Side-chain changes in a nanobody against a Clostridiaceae HNH domain-containing protein

This site on an HNH domain-containing protein from Clostridiaceae poses a mixed chemical problem. Leucines and aromatic residues, which favor burial, lie beside three consecutive loop glutamates, which need water or polar partners. A binder has to accommodate both.

Target sequence: MPIYRICTECGKRVLAGTLCSCEDKRRKEKYREYKHRRLQDKEERLRQRFYSNSTWLNLSEVIKKHYLGLCVLCWKQGLEEENQFTHHIETVKDRPDLRLREDNLIPLCDCCHKKVHRKMEMSYKDKVEIQNTLKNLIHEFNKEFYK

Starting nanobody (VHH) sequence: QVQLVESGGGLVQAGGSLRLSCAASGRTFGGQASGWFRQAPGKEREIVGAISIGGRNTYYADSVRGRVTISRDYAQNTVYLQMNSLKPEDTAVYYCAAEGGRSRLSSVENFRGDYWGQGTQVTVSS

Predicted starting complex, target first:
Amino acid sequence: MPIYRICTECGKRVLAGTLCSCEDKRRKEKYREYKHRRLQDKEERLRQRFYSNSTWLNLSEVIKKHYLGLCVLCWKQGLEEENQFTHHIETVKDRPDLRLREDNLIPLCDCCHKKVHRKMEMSYKDKVEIQNTLKNLIHEFNKEFYK
Amino acid sequence: QVQLVESGGGLVQAGGSLRLSCAASGRTFGGQASGWFRQAPGKEREIVGAISIGGRNTYYADSVRGRVTISRDYAQNTVYLQMNSLKPEDTAVYYCAAEGGRSRLSSVENFRGDYWGQGTQVTVSS
């Protein structure tokens, strides 16, 4: 005589010792969430290691001084605001080979840095557009101040 | 350590023009707000004008507004004061000045001058 139980998710009668389809779906969903969290933790550890490295910290300060302590986006808009972050135009994740390249680094204030990150997350087209804008700004600034 | 050297002063007739230059040693001048002061005989030193670090903002005193222009040449690390329509009242020693350290990036109206040149004499004859 088979023994049945009631699924707590959908209320269907299922054979004891087996999974309902909705229980299986939730189990698979929890596993996907676990894997995603573990990958994010690993990526965060690698990111923190790079940004705490003295090679990066020294280069970042050199870059900030090269741009006269200015946020380059504010400067383009006719404003003079102090830079706070050295931004990677091509991200360290996407292009680790460019992570210490001066032509991939542009200093920004906190406000502009947040705006750039937001635009990079909107769409692939928006990301490419802002990356090209920032690359052009490097050339414009250097032409104005350094030849 | 910043060294500022003015040049271009001299004797000029009223209505004439003169361009003063201020050369700085090192990159610090390019990262500093800068400007010009003057001191006439028997008078207190007064601001003539200032220009921001990035060159986007300028200030001119009312006594010279419309007759002077401050500009920069970052490649030569030099600041200029172009003076037109000169009057005998413009006769003074003109000093180039720069801000030191972490100065105000956007506030040329409050330019104070932490580093000074030796000055150059401008004499406007009637």

Residues are numbered sequentially along each chain, without an antibody numbering scheme. All structures and binding effects are computed, and none comes from experiment.

In the starting complex, the binder's CDR2 surrounds target E80 with hydrogen bonds, while framework Y74 rests on target F145 and CDR3 L105 on target E82. Each trial changes the working design, the best so far, and is compared with it.

Trial 1. G30N+I53F+S106D changes all three CDRs. Binder G30 grazes target L68, I53 packs against L68 and hydrogen-bonds to target E80 through its backbone, and S106 has no steady contact. The variant is a predicted regression from the working design. It has no reliable pose, so its contacts are unknown. Phenylalanine may be too bulky at 53, or aspartate unwelcome near an acidic site, but the effects cannot be separated.

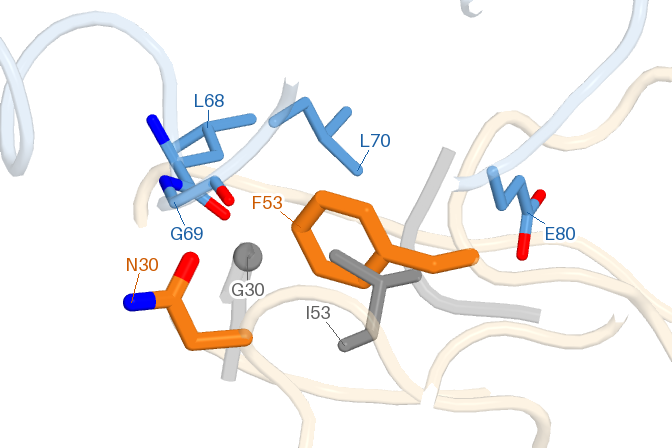
I53F and G30N near target L68, L70 and E80, with old side chains gray, new ones orange and target residues blue. Each close-up shows one of several predicted models, with close polar atoms joined by dashes; the description keeps to bonds found in a majority of the models.

Trial 2. G55Y+R56Q changes two CDR2 residues whose backbones hydrogen-bond to target E80. Binder R56 also bonds to the backbone of target W75 and lies against W75, G78 and E80. The variant is predicted to bind far less strongly than the working design, and its placement is uncertain. Tyrosine may strain a turn suited to glycine, while glutamine lacks arginine's reach and charge.

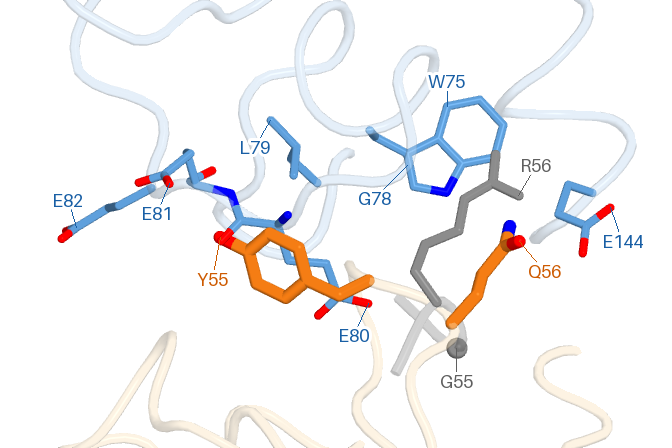
R56Q and G55Y, laid onto the earlier pose, near target W75, G78 and E80.

Trial 3. R56Y changes only the binder arginine that contacts target W75, G78 and E80. The modelled complex binds less tightly than the working design, with no dependable pose. An aromatic ring apparently cannot substitute for a flexible, positive hydrogen-bond donor beside a glutamate and a backbone carbonyl.

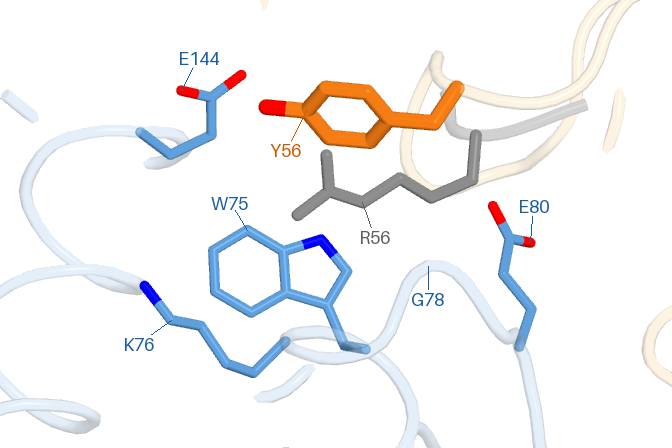
R56Y, laid onto the earlier pose, near target W75, G78 and E80.

Trial 4. G31R adds a long side chain in CDR1, where the binder's glycine only brushes target L68. Predicted affinity goes up, and the variant becomes the working design. R31 packs against target L68 and Y146 and hydrogen-bonds to the backbone of F145. Arginine probably suits this spot because its hydrocarbon stem covers nonpolar surface while its tip reaches a polar partner.

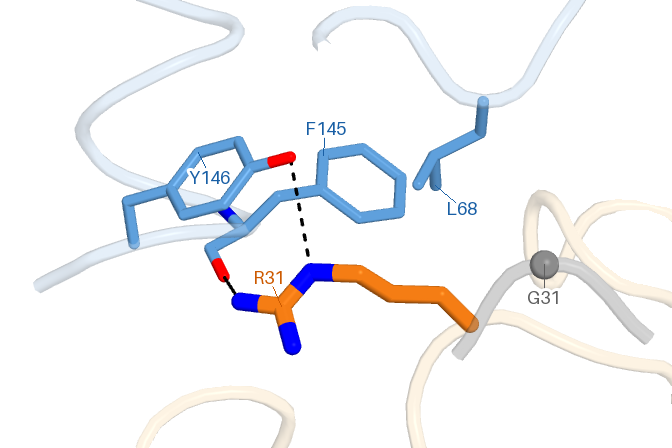
G31R with target L68, F145 and Y146.

Trial 5. S52N enlarges the binder serine that hydrogen-bonds to target E80. Per the model, the change probably lowers affinity by a large margin, and no trustworthy pose emerges. Asparagine can also donate hydrogen bonds, so the likely difficulty is size and geometry: a short hydroxyl fits beside the carboxylate where a longer amide may not.

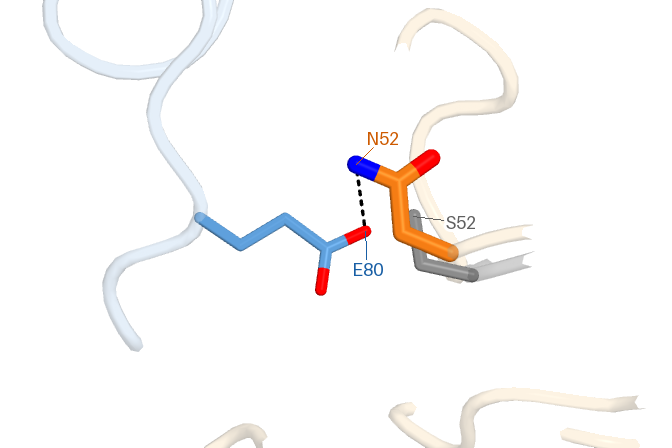
S52N beside target E80.

Trial 6. R27E+G54P+R56T changes CDR1 and CDR2. Binder R27 has no stable contact, the G54 backbone hydrogen-bonds to target W75 and E80, and R56 contacts W75, G78 and E80. The result is a large predicted regression, without a settled pose. Proline has no backbone NH to offer E80, and threonine is short and uncharged, so either could be responsible.

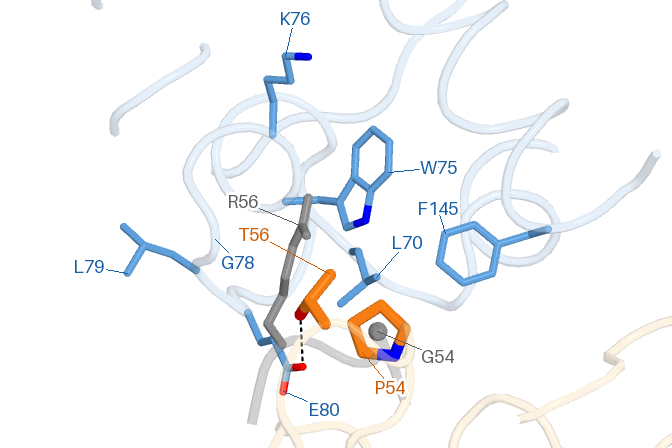
R56T and G54P near target W75, G78 and E80.

Trial 7. S52N+I53N+L105H replaces the binder's hydroxyl partner for target E80, the isoleucine on target L68, and a leucine now lying along target E80, E81 and E82. The variant is expected to bind far less strongly than the working design and cannot be placed with confidence. S52N is damaging alone, so little can be inferred about the other two changes.

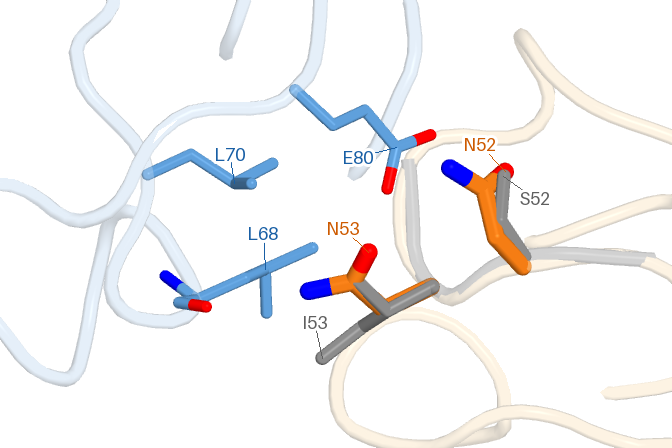
I53N and S52N, laid onto the earlier pose, near target L68, L70 and E80.

Trial 8. R31F+S52V+G54N changes binder R31, which contacts target L68, F145 and Y146, along with S52 and G54, both hydrogen-bonded to target E80. The computed complex binds far less tightly, and its arrangement is unresolved. Phenylalanine and valine each remove side-chain hydrogen bonding, and asparagine may crowd the turn. No single cause can be assigned.

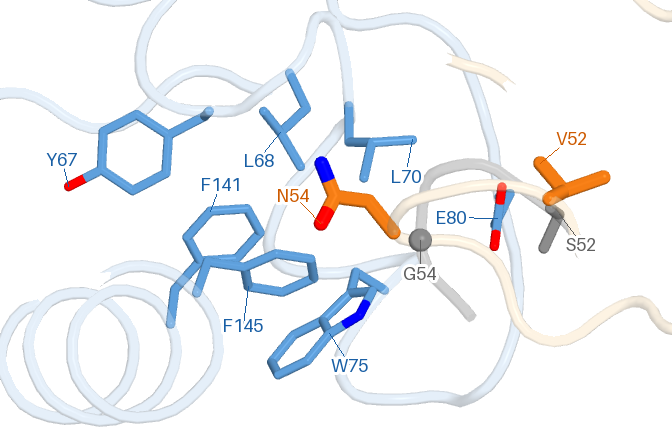
G54N and S52V, laid onto the earlier pose, near target W75, E80 and F145.

Trial 9. S52V+I53A+G55S changes binder S52 and G55, which hydrogen-bond to target E80, and I53, which rests on target L68. Predicted affinity goes down sharply, and no reliable pose is found. Valine cannot replace the hydroxyl, alanine covers less nonpolar surface, and serine restricts the backbone more than glycine does. Any of these could contribute.

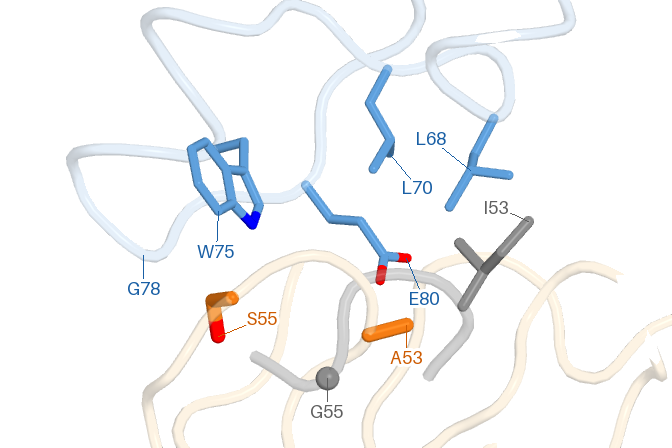
I53A and G55S near target L68, L70 and E80.

Trial 10. G30R+G54A replaces two binder glycines. G30 now has no steady contact, and the G54 backbone hydrogen-bonds to target W75 and E80. Per the model, the pair probably boosts affinity, and both changes enter the working design. The pose shifts. A54 keeps the backbone bond to E80, loses that to W75 and packs against target E80 and F145, while R30 only skims target L68 and Y146. Binder I53 gains target L70, and R31 moves from Y146 to target K65 despite their like charges. Binder R56 leaves target G78, and binder A75 leaves target K147. A methyl group may fill space without disrupting the turn, although neither change is tested alone.

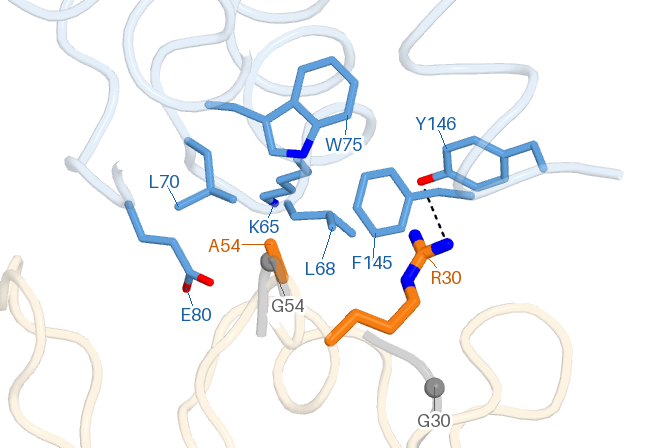
G54A and G30R with target L68, E80, F145 and Y146.

Trial 11. N57P+G101S+R102F changes binder N57, which grazes target E80, and two CDR3 residues without steady contacts. The variant is a predicted improvement, and all three changes are carried forward. F102 packs against target L70, E81 and E82, whereas P57 and S101 make no lasting contact. Binder R104 gains contact with E81. R56 forms a salt bridge with E80 and returns to target G78, giving up its backbone bond to E80 and its packing on W75, and A54 leaves target F145. The new ring plausibly covers the leucine and the glutamate stems, and proline may stiffen CDR2, but the credit cannot be divided.

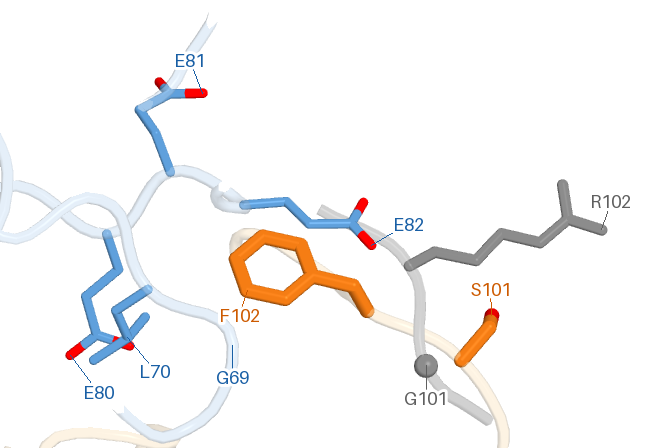
R102F and G101S with target L70, E81 and E82.

Trial 12. T28D+Q32F+P57N changes three binder residues that have no steady target contact. The variant is predicted to bind less strongly than the working design. D28 and F32 make no stable contact either, and N57 touches target E80 only lightly. Binder R56 trades its salt bridge with E80 for a backbone bond, and R104 loses its packing and salt bridge with target E81. The cost therefore seems indirect, perhaps arising through loop shape.

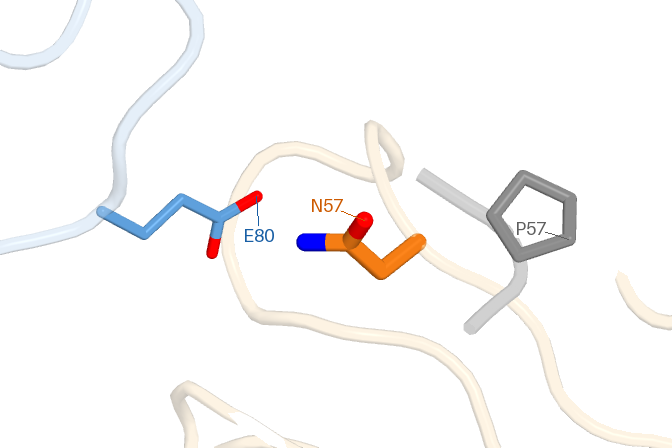
P57N beside target E80.

Trial 13. Q32F+I53V changes binder Q32, which has no steady contact, and I53, which packs against target L68 and L70 and bonds to E80 through its backbone. The modelled complex binds less tightly. V53 keeps L70 and E80 but loses L68, F32 finds no partner, and binder R104 stops packing on target E81. Reduced packing may explain the result, but it cannot be attributed to valine alone.

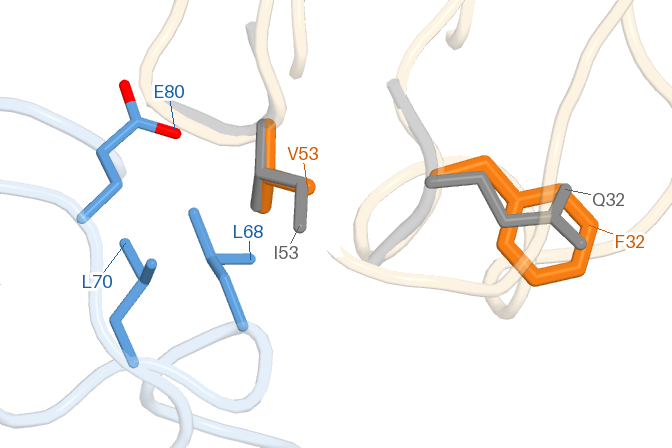
I53V and Q32F, with target L68, L70 and E80.

Trial 14. I53L swaps the binder residue on target L68 and L70 for its isomer. Predicted affinity goes down steeply, and the pose becomes indeterminate. Size and hydrophobicity hardly change, which points to shape. Isoleucine branches at the beta carbon, and moving that branch outward may spoil the fit against the leucines or disturb the backbone that binds target E80.

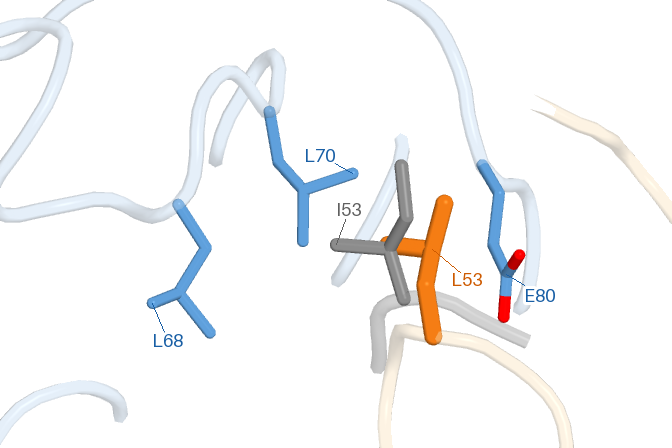
I53L near target L68, L70 and E80.

Trial 15. T28D+A33P+I53V changes two CDR1 residues without steady contacts, together with the binder isoleucine on target L68 and L70. Per the model, the combination probably leaves affinity about the same, and the working design is retained. V53 keeps both leucines and the backbone bond to target E80, while D28 and P33 have no stable contacts. Valine is also beta-branched, which may explain why it is tolerated in this setting.

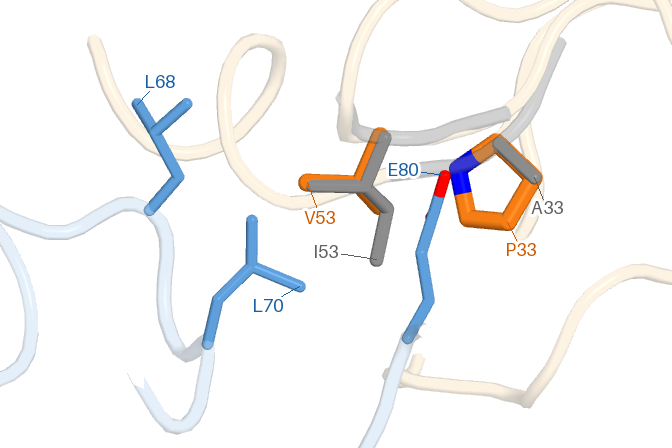
I53V and A33P, with target L68, L70 and E80.

Trial 16. T28D+I53V+P57N again changes the binder isoleucine on target L68 and L70, along with T28 and P57, neither in steady contact. The variant is a predicted regression. V53 preserves the isoleucine's contacts and N57 brushes target E80. Binder D28 and R31 form salt bridges with target K65 and E61, respectively, and binder R27 and R30 gain packing on K65 and L68. However, binder R56 loses its salt bridge with E80, as in trial 12, which also contains P57N. Proline may help position R56, and added CDR1 contacts apparently do not compensate.

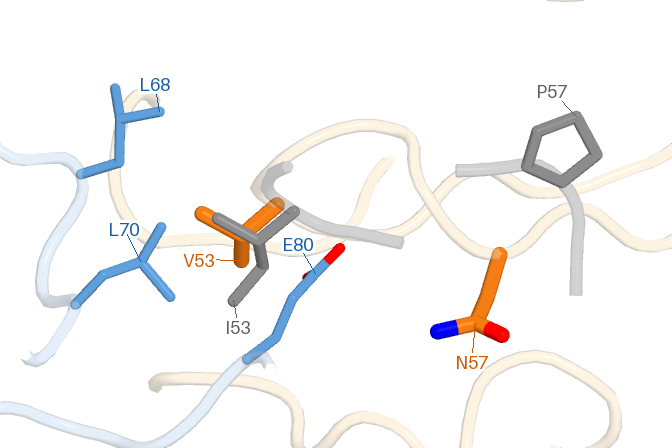
I53V and P57N, with target L68, L70 and E80.

Trial 17. T28D+I53P+F102R changes binder T28, which has no steady contact, I53, which contacts target L68, L70 and E80, and F102, which covers target L70, E81 and E82. The variant is expected to bind far less strongly and has no credible pose. Proline removes the backbone NH at 53, and both residues that cover L70 are replaced at once, so polar and nonpolar contacts may fail together.

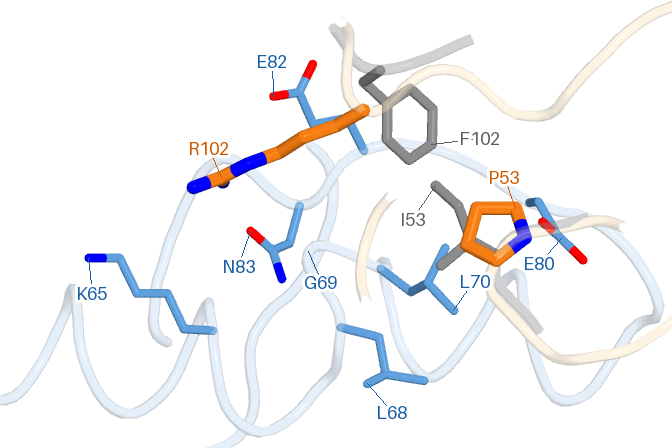
F102R and I53P, laid onto the earlier pose, near target L68, L70, E80 and E82.

Trial 18. R30I+F102H+R104H changes three contacting binder residues. R30 now packs against and hydrogen-bonds to target Y146, F102 covers target L70, E81 and E82, and R104 packs against E81 and forms a salt bridge with it. The computed complex binds far less tightly, with no well-defined pose. Isoleucine offers no side-chain hydrogen bond, and histidine is more polar than phenylalanine and, unlike arginine, mostly neutral. Their individual costs are unknown.

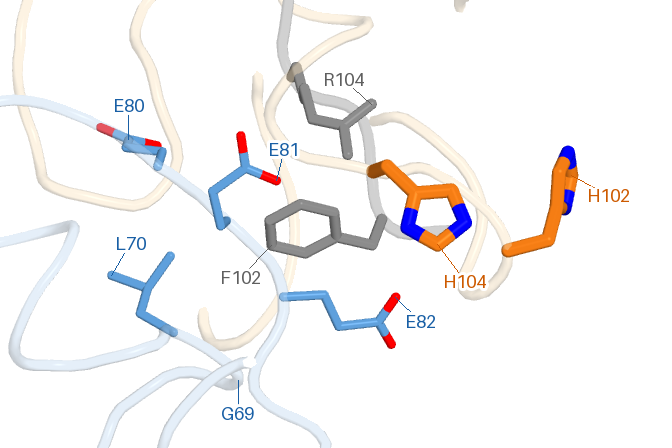
F102H and R104H, laid onto the earlier pose, near target L70, E81 and E82.

The best design overall is that of trial 11, which carries G30R+G31R+G54A+N57P+G101S+R102F. It is predicted to bind far better than the starting nanobody, and confidence in its modelled interface is moderate.

Final sequence: QVQLVESGGGLVQAGGSLRLSCAASGRTFRRQASGWFRQAPGKEREIVGAISIAGRPTYYADSVRGRVTISRDYAQNTVYLQMNSLKPEDTAVYYCAAEGSFSRLSSVENFRGDYWGQGTQVTVSS

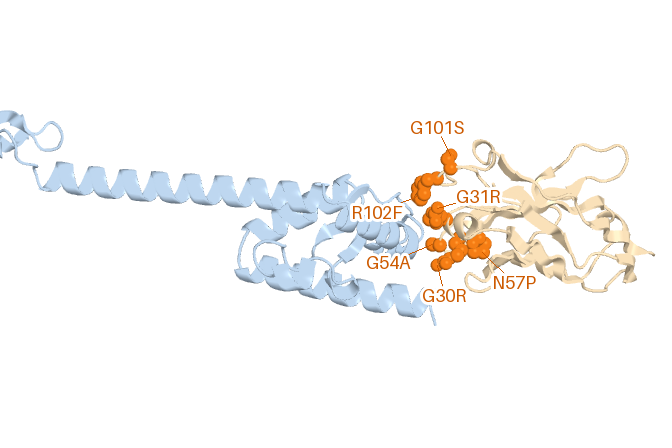
The final complex, with the target pale blue, the binder pale orange and side chains that differ from the start as orange spheres.

The predictions favor a binder that holds target E80 in a compact CDR2, with serine at 52, a small residue at 54 and arginine at 56. Glycine at 55 and proline at 57 may support that arrangement, although neither is tested alone. Target L68 and L70 call for a beta-branched nonpolar residue at binder position 53, most consistently isoleucine, flanked by Y74 on target L68 and F145 and by F102 on target L70, E81 and E82. Arginines suit the edges, with binder R30 at target Y146, R31 across target K65 and L68, and R104 paired with target E81.

The clearest changes to avoid are S52N, I53L and R56Y, each predicted to weaken binding on its own. Proline at 53 or 54 and combinations that replace F102 also fare poorly, though only in company with other changes. Overall, the predictions favor adding contacts from CDR1 and CDR3 while preserving the shape and hydrogen bonding of CDR2 around target E80.